How can a small helical protein grip a surface that mixes greasy side chains, charged groups and loops with exposed backbone? Nonpolar patches need covering, yet any polar group that gets buried needs a partner to replace the water it loses. That is the problem at this site on an S1 family peptidase from Akkermansia.

Target: MKEILTIGELLLRTTVLINIKKEGTLTSGTGFLFYSHENIFLVTNRHVVEKSREIELKFYGQDNFLVIKNNFITSLQYDIAICILNNIPSSAKMLTPNQIPNRKQTENFDAIEDILFIGYPTGIYDTYNNSPIARKGITATPISLNYEGKYQFLIDASIFPGSSGSPVFLIFQNINQTKDLRATCKESIQVFLLGIITEGYSYGNSIKNNSYPPSVPIIIPKQMIDLGVVIKSSELIKLINDSRNPDSVRKVSYQ

Starting binder, a 63-residue minibinder: LKELIIKALKLMEYYMEKQSLNEKEQAILSQLILYAINADDKEQLKKIAKAFFEFAKEVEKER

Structure prediction before any mutation:
């Protein structure tokens, strides 16, 4: 009998490296596996998978990339995309809707919470074990609020290209997690899928000026300021539900 | 094994929907569901199912 995974071991296995070729350039992003309505969804950002006919996937513990046809569909409003996978290797694991917090659970989160996220920042990962990178941060804006009136919040964390599509977790846990189920009977560890990382904020690349017209372009080097935008996981559920109505979603496989 | 996993998930999700579980009970069942969908073999699934039935006994005893 195989040992039961710890929560950390399980969460690492839910992520997928996504490689795509855009305009002759190989780029990387992160996705994760989500089981809903008897389907296996691969979840990522729209901008990770758009403008490519084929997507290369690497699952936890797998040496080789799997090439798939780009059948992703996307939200009309948010930078989220999903596609259905027919199967996954036994080394890969899945999240379920039961890890998505409801409104009452969300209201119980403190304004500042520790979070973790898992992915492939700049395409970096353990290539010997085929294992992703876990990173930590905090909520930079409260999860219970909608930052700038959208279903999103900010995290204070180091966000890089390739972190796009990473799942963001909040874990209420007893740190004494063991590799058996006895902790499940008396002490629980609750994993919340808070959302999906879409982008990091940067300074100096925004063309917002209060002068009109500018006589000379302002050239400011782009600089990351360690703030990430997280699309709330409620928008994943909405996209999955809307995927039953083609007018509510669109395919991302064509420019 | 996949058929047994799906059957176990449907039972646990039905229990979550039909019982008025408190937050601690919801946390325990959510964790059991996460382990069930990700069971590697029948022996793991049997352990998870046993944990679920013990959980259900505890819930009903306190009602």

Every structure and outcome here is a computed prediction, untested by experiment. Replacements are always in the binder, and each variant is compared with the template, the best design so far.

In your opinion, do I28S, Q31T and N38M, all in helix 2, push predicted affinity up or down?

Result: Down. N38 hydrogen-bonds to the backbone of target K93 and M94. Methionine's side chain cannot do that, and in a shifted pose it lies against target I4 through I7 and L10. T31 keeps a backbone bond to target I189 but loses the packing there, while position 28 stays marginal.

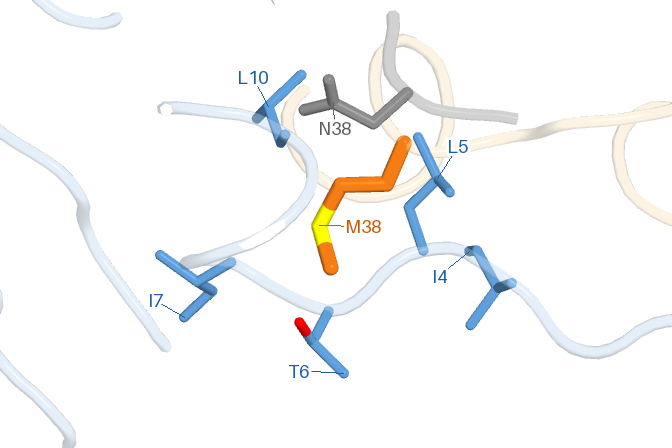
N38M near target I4, I7 and L10, with the old binder laid onto the new pose (old side chain gray, new orange, target blue). Here and below, any dashes link polar atoms that lie close in one sampled model; some don't hold up in repeat predictions, and the text doesn't count them.

Compared with the template, does the version with E23R, A27V and E43D have improved predicted binding?

Result: No, it declines. In helix 2, V27 adds packing on target S188, but R23 gives up the glutamate's hydrogen bond to target N108. In helix 3, the shorter D43 no longer reaches target M1. Backbone bonds to target L5 and I189 also disappear.

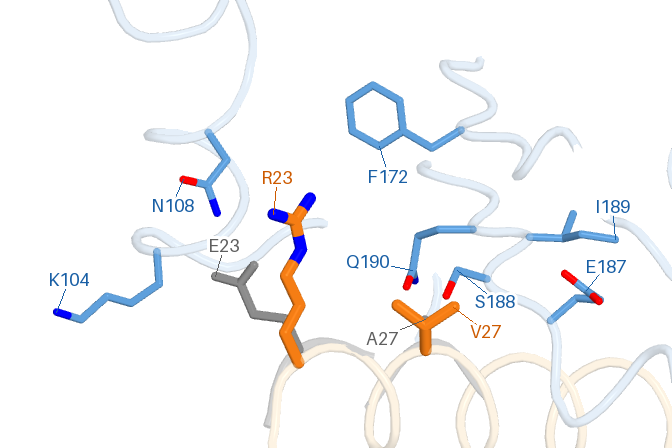
A27V and E23R near target N108, S188 and Q190.

Would you expect I33S, Y35L and I37Y, along helix 2, to damage the interface?

Result: Yes, predicted binding suffers. The binder's Y35 covers target I4, I7 and L10 and hydrogen-bonds to the backbone of target L5. Leucine, lacking a hydroxyl, keeps only I4. Y37 loses target M94, and S33 trades packing on target N98 for a hydrogen bond.

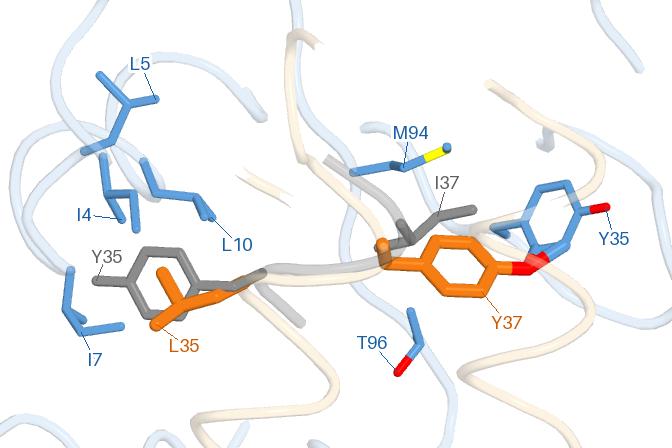
Y35L and I37Y near target I4, L5, Y35 and M94.

Is the variant with E13D, K47Y and I48V predicted to bind more strongly?

Result: No, it appears comparable. In helix 3, Y47 extends beyond the lysine's contact with target M1 to reach I4 and the D180 to R182 stretch, and V48 settles against target L181. D13 hydrogen-bonds to target N98. The contacts do not explain why these additions bring no gain.

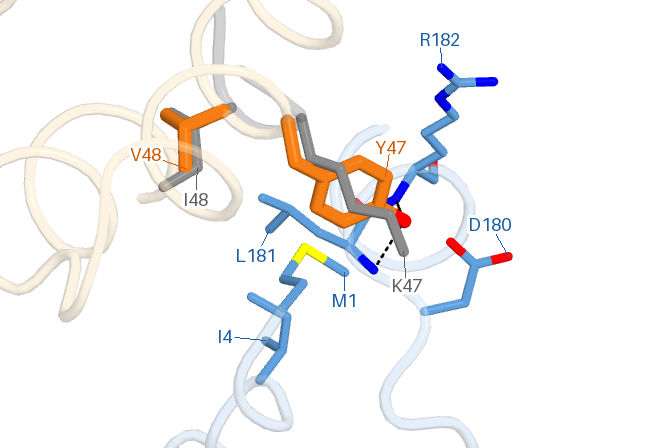
K47Y and I48V near target M1, D180, L181 and R182.

Do K7A, Y35R and A56V make this a better binder in the model?

Result: No, it is about the same. R35 sheds the ring's nonpolar packing but keeps the bond to target L5, suggesting that the ring is dispensable. Positions 7 and 56 make no lasting target contact before or after.

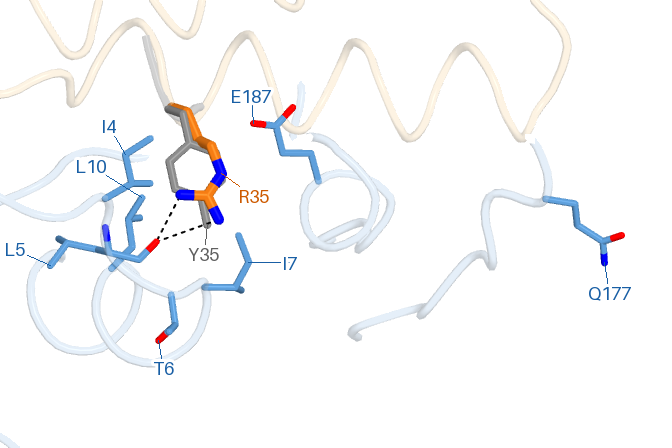
Y35R near target I4, L5, I7 and L10.

Which way do Q31L, I37V and I48L move predicted affinity?

Result: Up. L31 gives up the glutamine's backbone bond but still packs on target I189, a nonpolar neighbor that plausibly suits leucine. L48 rests on target L181, which isoleucine only grazed. The smaller V37 loses target M94 but retains Y35 and T96. No single replacement can claim the credit, and this variant becomes the template.

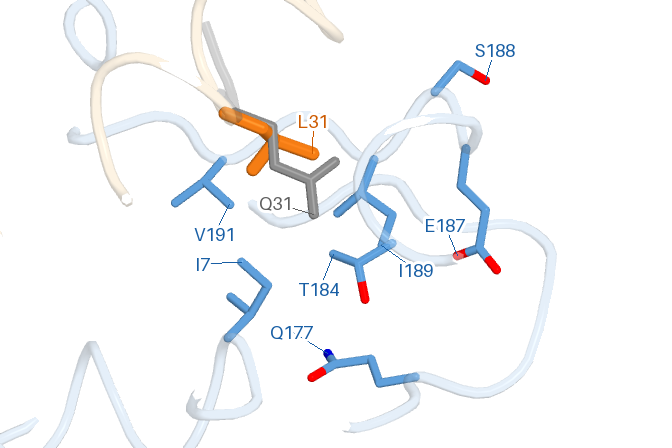
Q31L near target I7, E187 and I189.

Against this template, is predicted binding improved by I33R, N38L and K50E?

Result: No, it declines sharply, and the model cannot place the binder reliably. Leucine's side chain cannot hydrogen-bond to the target backbone as N38 does, a possible cause. R33 also brings bulk and charge to a position skirting target T96 and N98. K50 has no steady contact to lose.

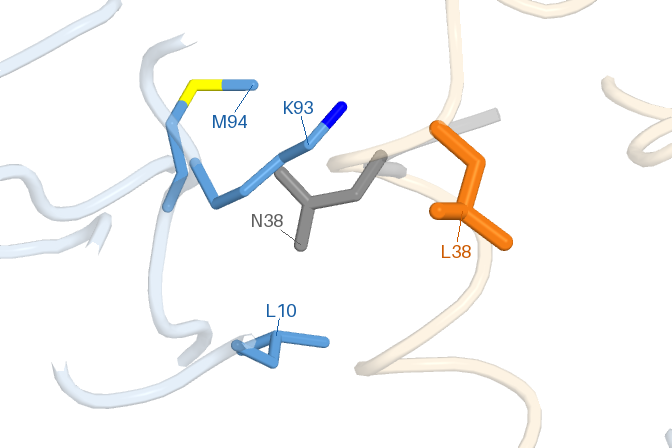
N38L near target K93 and M94, with the variant laid onto the earlier design's pose.

Do E13L, K24E and D40L harm the modelled interface?

Result: Yes, predicted binding suffers greatly, with no dependable pose. The leucines remove E13's hydrogen bond to target N98 and the salt bridge from loop residue D40 to target K93. K24E reverses a charge beside target S188. Any of these could contribute.

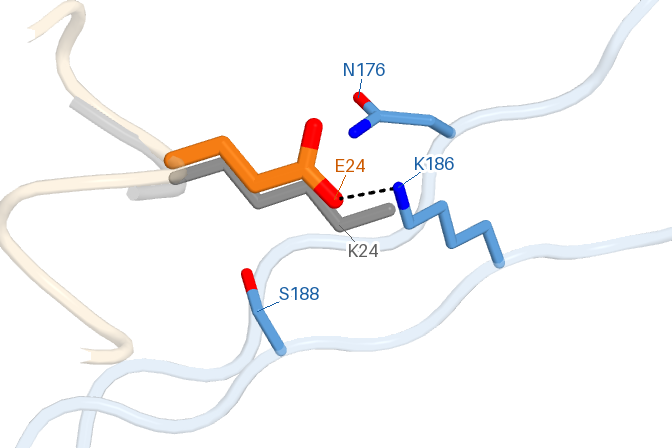
K24E near target N176, K186 and S188.

Is the K10R, M16Q and Y35R variant predicted to bind more strongly?

Result: Yes, it appears to. In helix 1, R10 preserves the salt bridge to target E38, and Q16 hydrogen-bonds to target N98, which methionine only brushed. R35 trades the ring's packing for contact with target A183 and a salt bridge to E187, keeping the L5 bond. That bridge is absent from the earlier Y35R variant, so arginine's value may depend on its neighbors. This becomes the template.

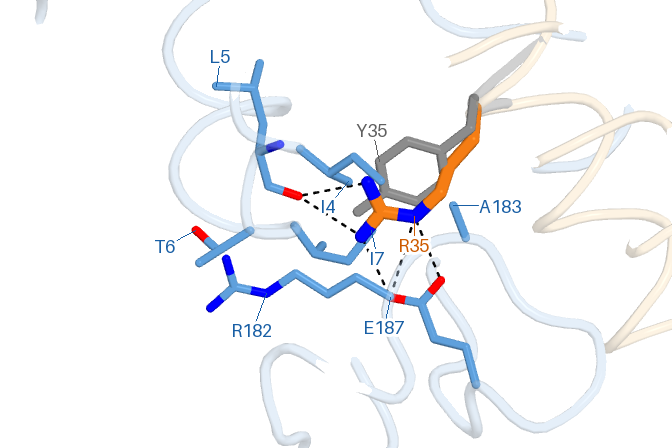
Y35R near target L5, A183 and E187.

Do L9F, I28L and E54W make a better predicted binder?

Result: No, a much worse one. F9 extends from target Y35 to T96 and P97, L28 moves from target C185 to L181, and W54 gains packing on target D180 and L181. But the pose shifts, breaking the E38 salt bridge and hydrogen bonds to target N98. The bulky rings may be displacing the binder.

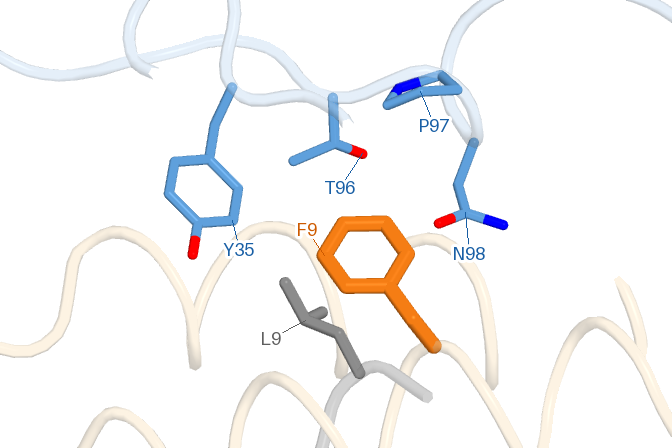
L9F near target Y35, T96 and P97, with the old binder laid onto the new pose.

Would you say R10Q, I33V and R35Q raise or lower predicted affinity?

Result: They lower it greatly. Neutral glutamines cannot form the arginines' salt bridges to target E38 and E187, although Q35 retains the L5 bond. Position 33 is marginal before and after, so lost charge pairing is the likelier explanation.

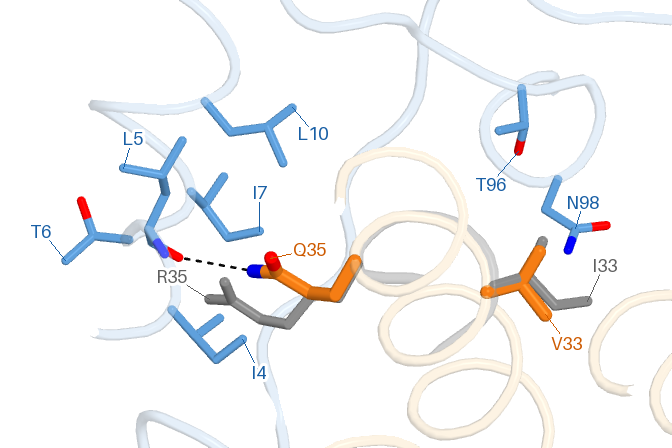
R35Q and I33V near target L5, T96 and N98.

Relative to the template, do E23D, N38W and L48G improve predicted binding?

Result: No, it falls steeply, and no reliable pose emerges. Tryptophan may not fit where N38 meets the target backbone. D23 shortens the side chain that pairs with target K104, and glycine removes L48's packing on target A183 while probably loosening helix 3.

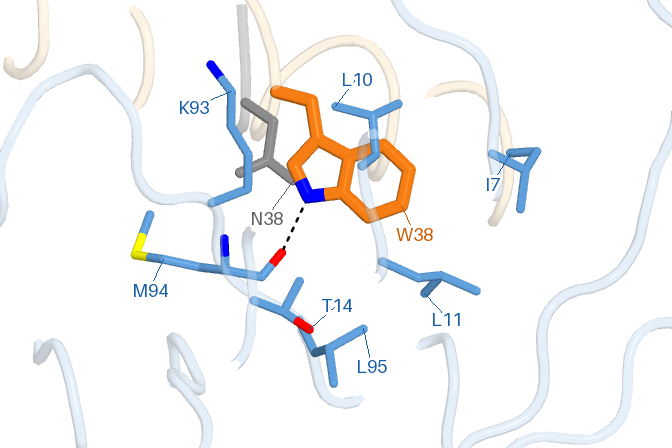
N38W near target L10, K93 and M94.

Are L31I, L32N and D41E likely to damage the interface?

Result: Yes, predicted binding suffers badly. Position 31 moves from target E187 to I7, and the longer E41 loses the aspartate's bond to the backbone of target K2. Position 32 remains peripheral. These modest contact changes do not fully explain so large a drop.

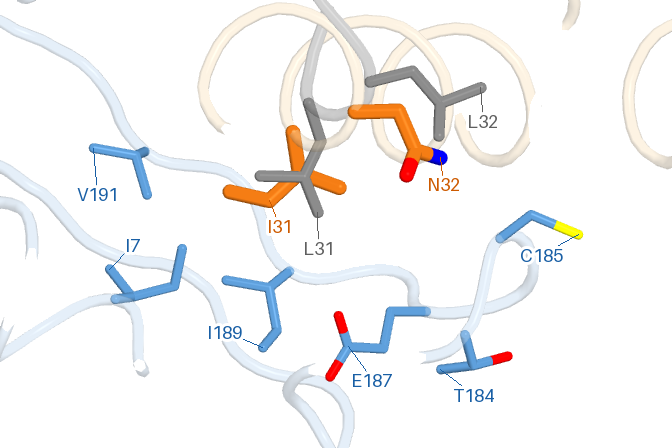
L31I and L32N near target I7, C185 and E187.

Is the D41S, Q44E and K47A variant expected to bind more strongly?

Result: No, it appears far weaker, and the pose shifts. In the template, D41 and Q44 hydrogen-bond to the backbone of target K2, Q44 and K47 rest on target M1, and K47 also reaches target R182 and A183. None of the replacements holds a steady contact, which probably loosens the grip on the target's N-terminus.

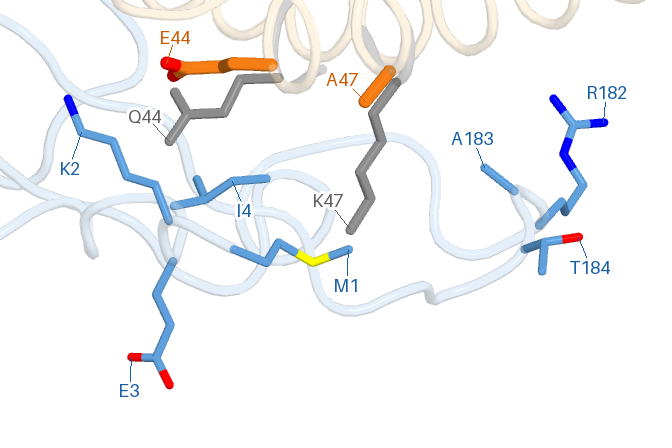
K47A and Q44E near target M1, K2 and R182.

Do L9A, R35N and N38Q give a better binder in the model?

Result: No, a far worse one, without a trustworthy pose. Alanine removes most of the side chain touching target Y35, and N35 lacks arginine's reach and charge. Q38 keeps an amide but lengthens it, perhaps misaligning it with the target backbone.

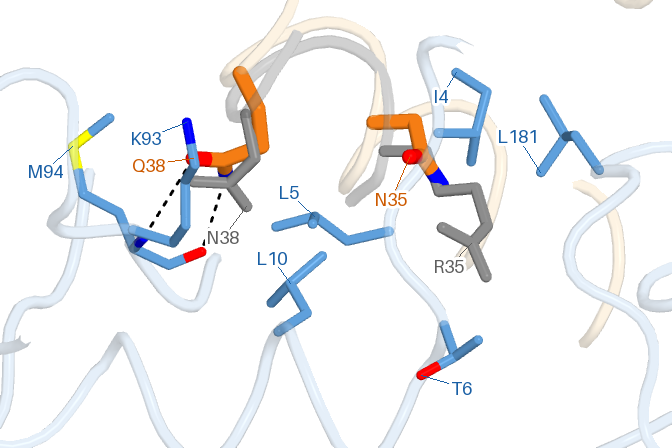
R35N and N38Q near target L5, K93 and M94.

The best design overall carries K10R, M16Q, Q31L, Y35R, I37V and I48L. Its interface is confidently modelled, and it is predicted to bind far better than the starting binder.

Final binder: LKELIIKALRLMEYYQEKQSLNEKEQAILSLLILRAVNADDKEQLKKLAKAFFEFAKEVEKER

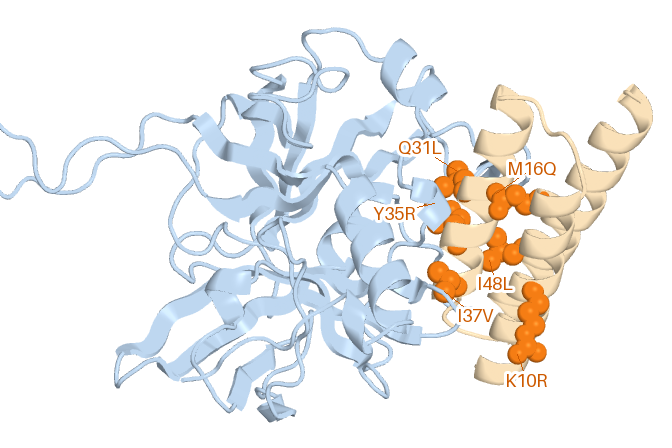
The final complex, with target pale blue, binder pale orange and side chains that differ from the start as orange spheres.

What does this target want? The predictions favor polar side chains matched to its exposed backbone: binder N38 at target K93 and M94, D41 and Q44 at target K2, and R35 at target L5. They favor complementary charges, with binder R10 and R35 facing target E38 and E187, and binder E23 and D40 facing target K104 and K93. Binder Q16 and S30 supply hydrogen bonds to target N98. Medium-sized nonpolar residues at binder positions 9, 31, 34, 37 and 48 provide packing, and position 47 suits a long side chain, lysine or tyrosine, that reaches target M1.

The predictions argue against replacing N38, since every variant doing so fares worse, and against neutralizing the arginines, trimming helix 3's contact residues or adding large rings at positions 9 and 54. Because replacements always come in groups, each of these preferences is an inference.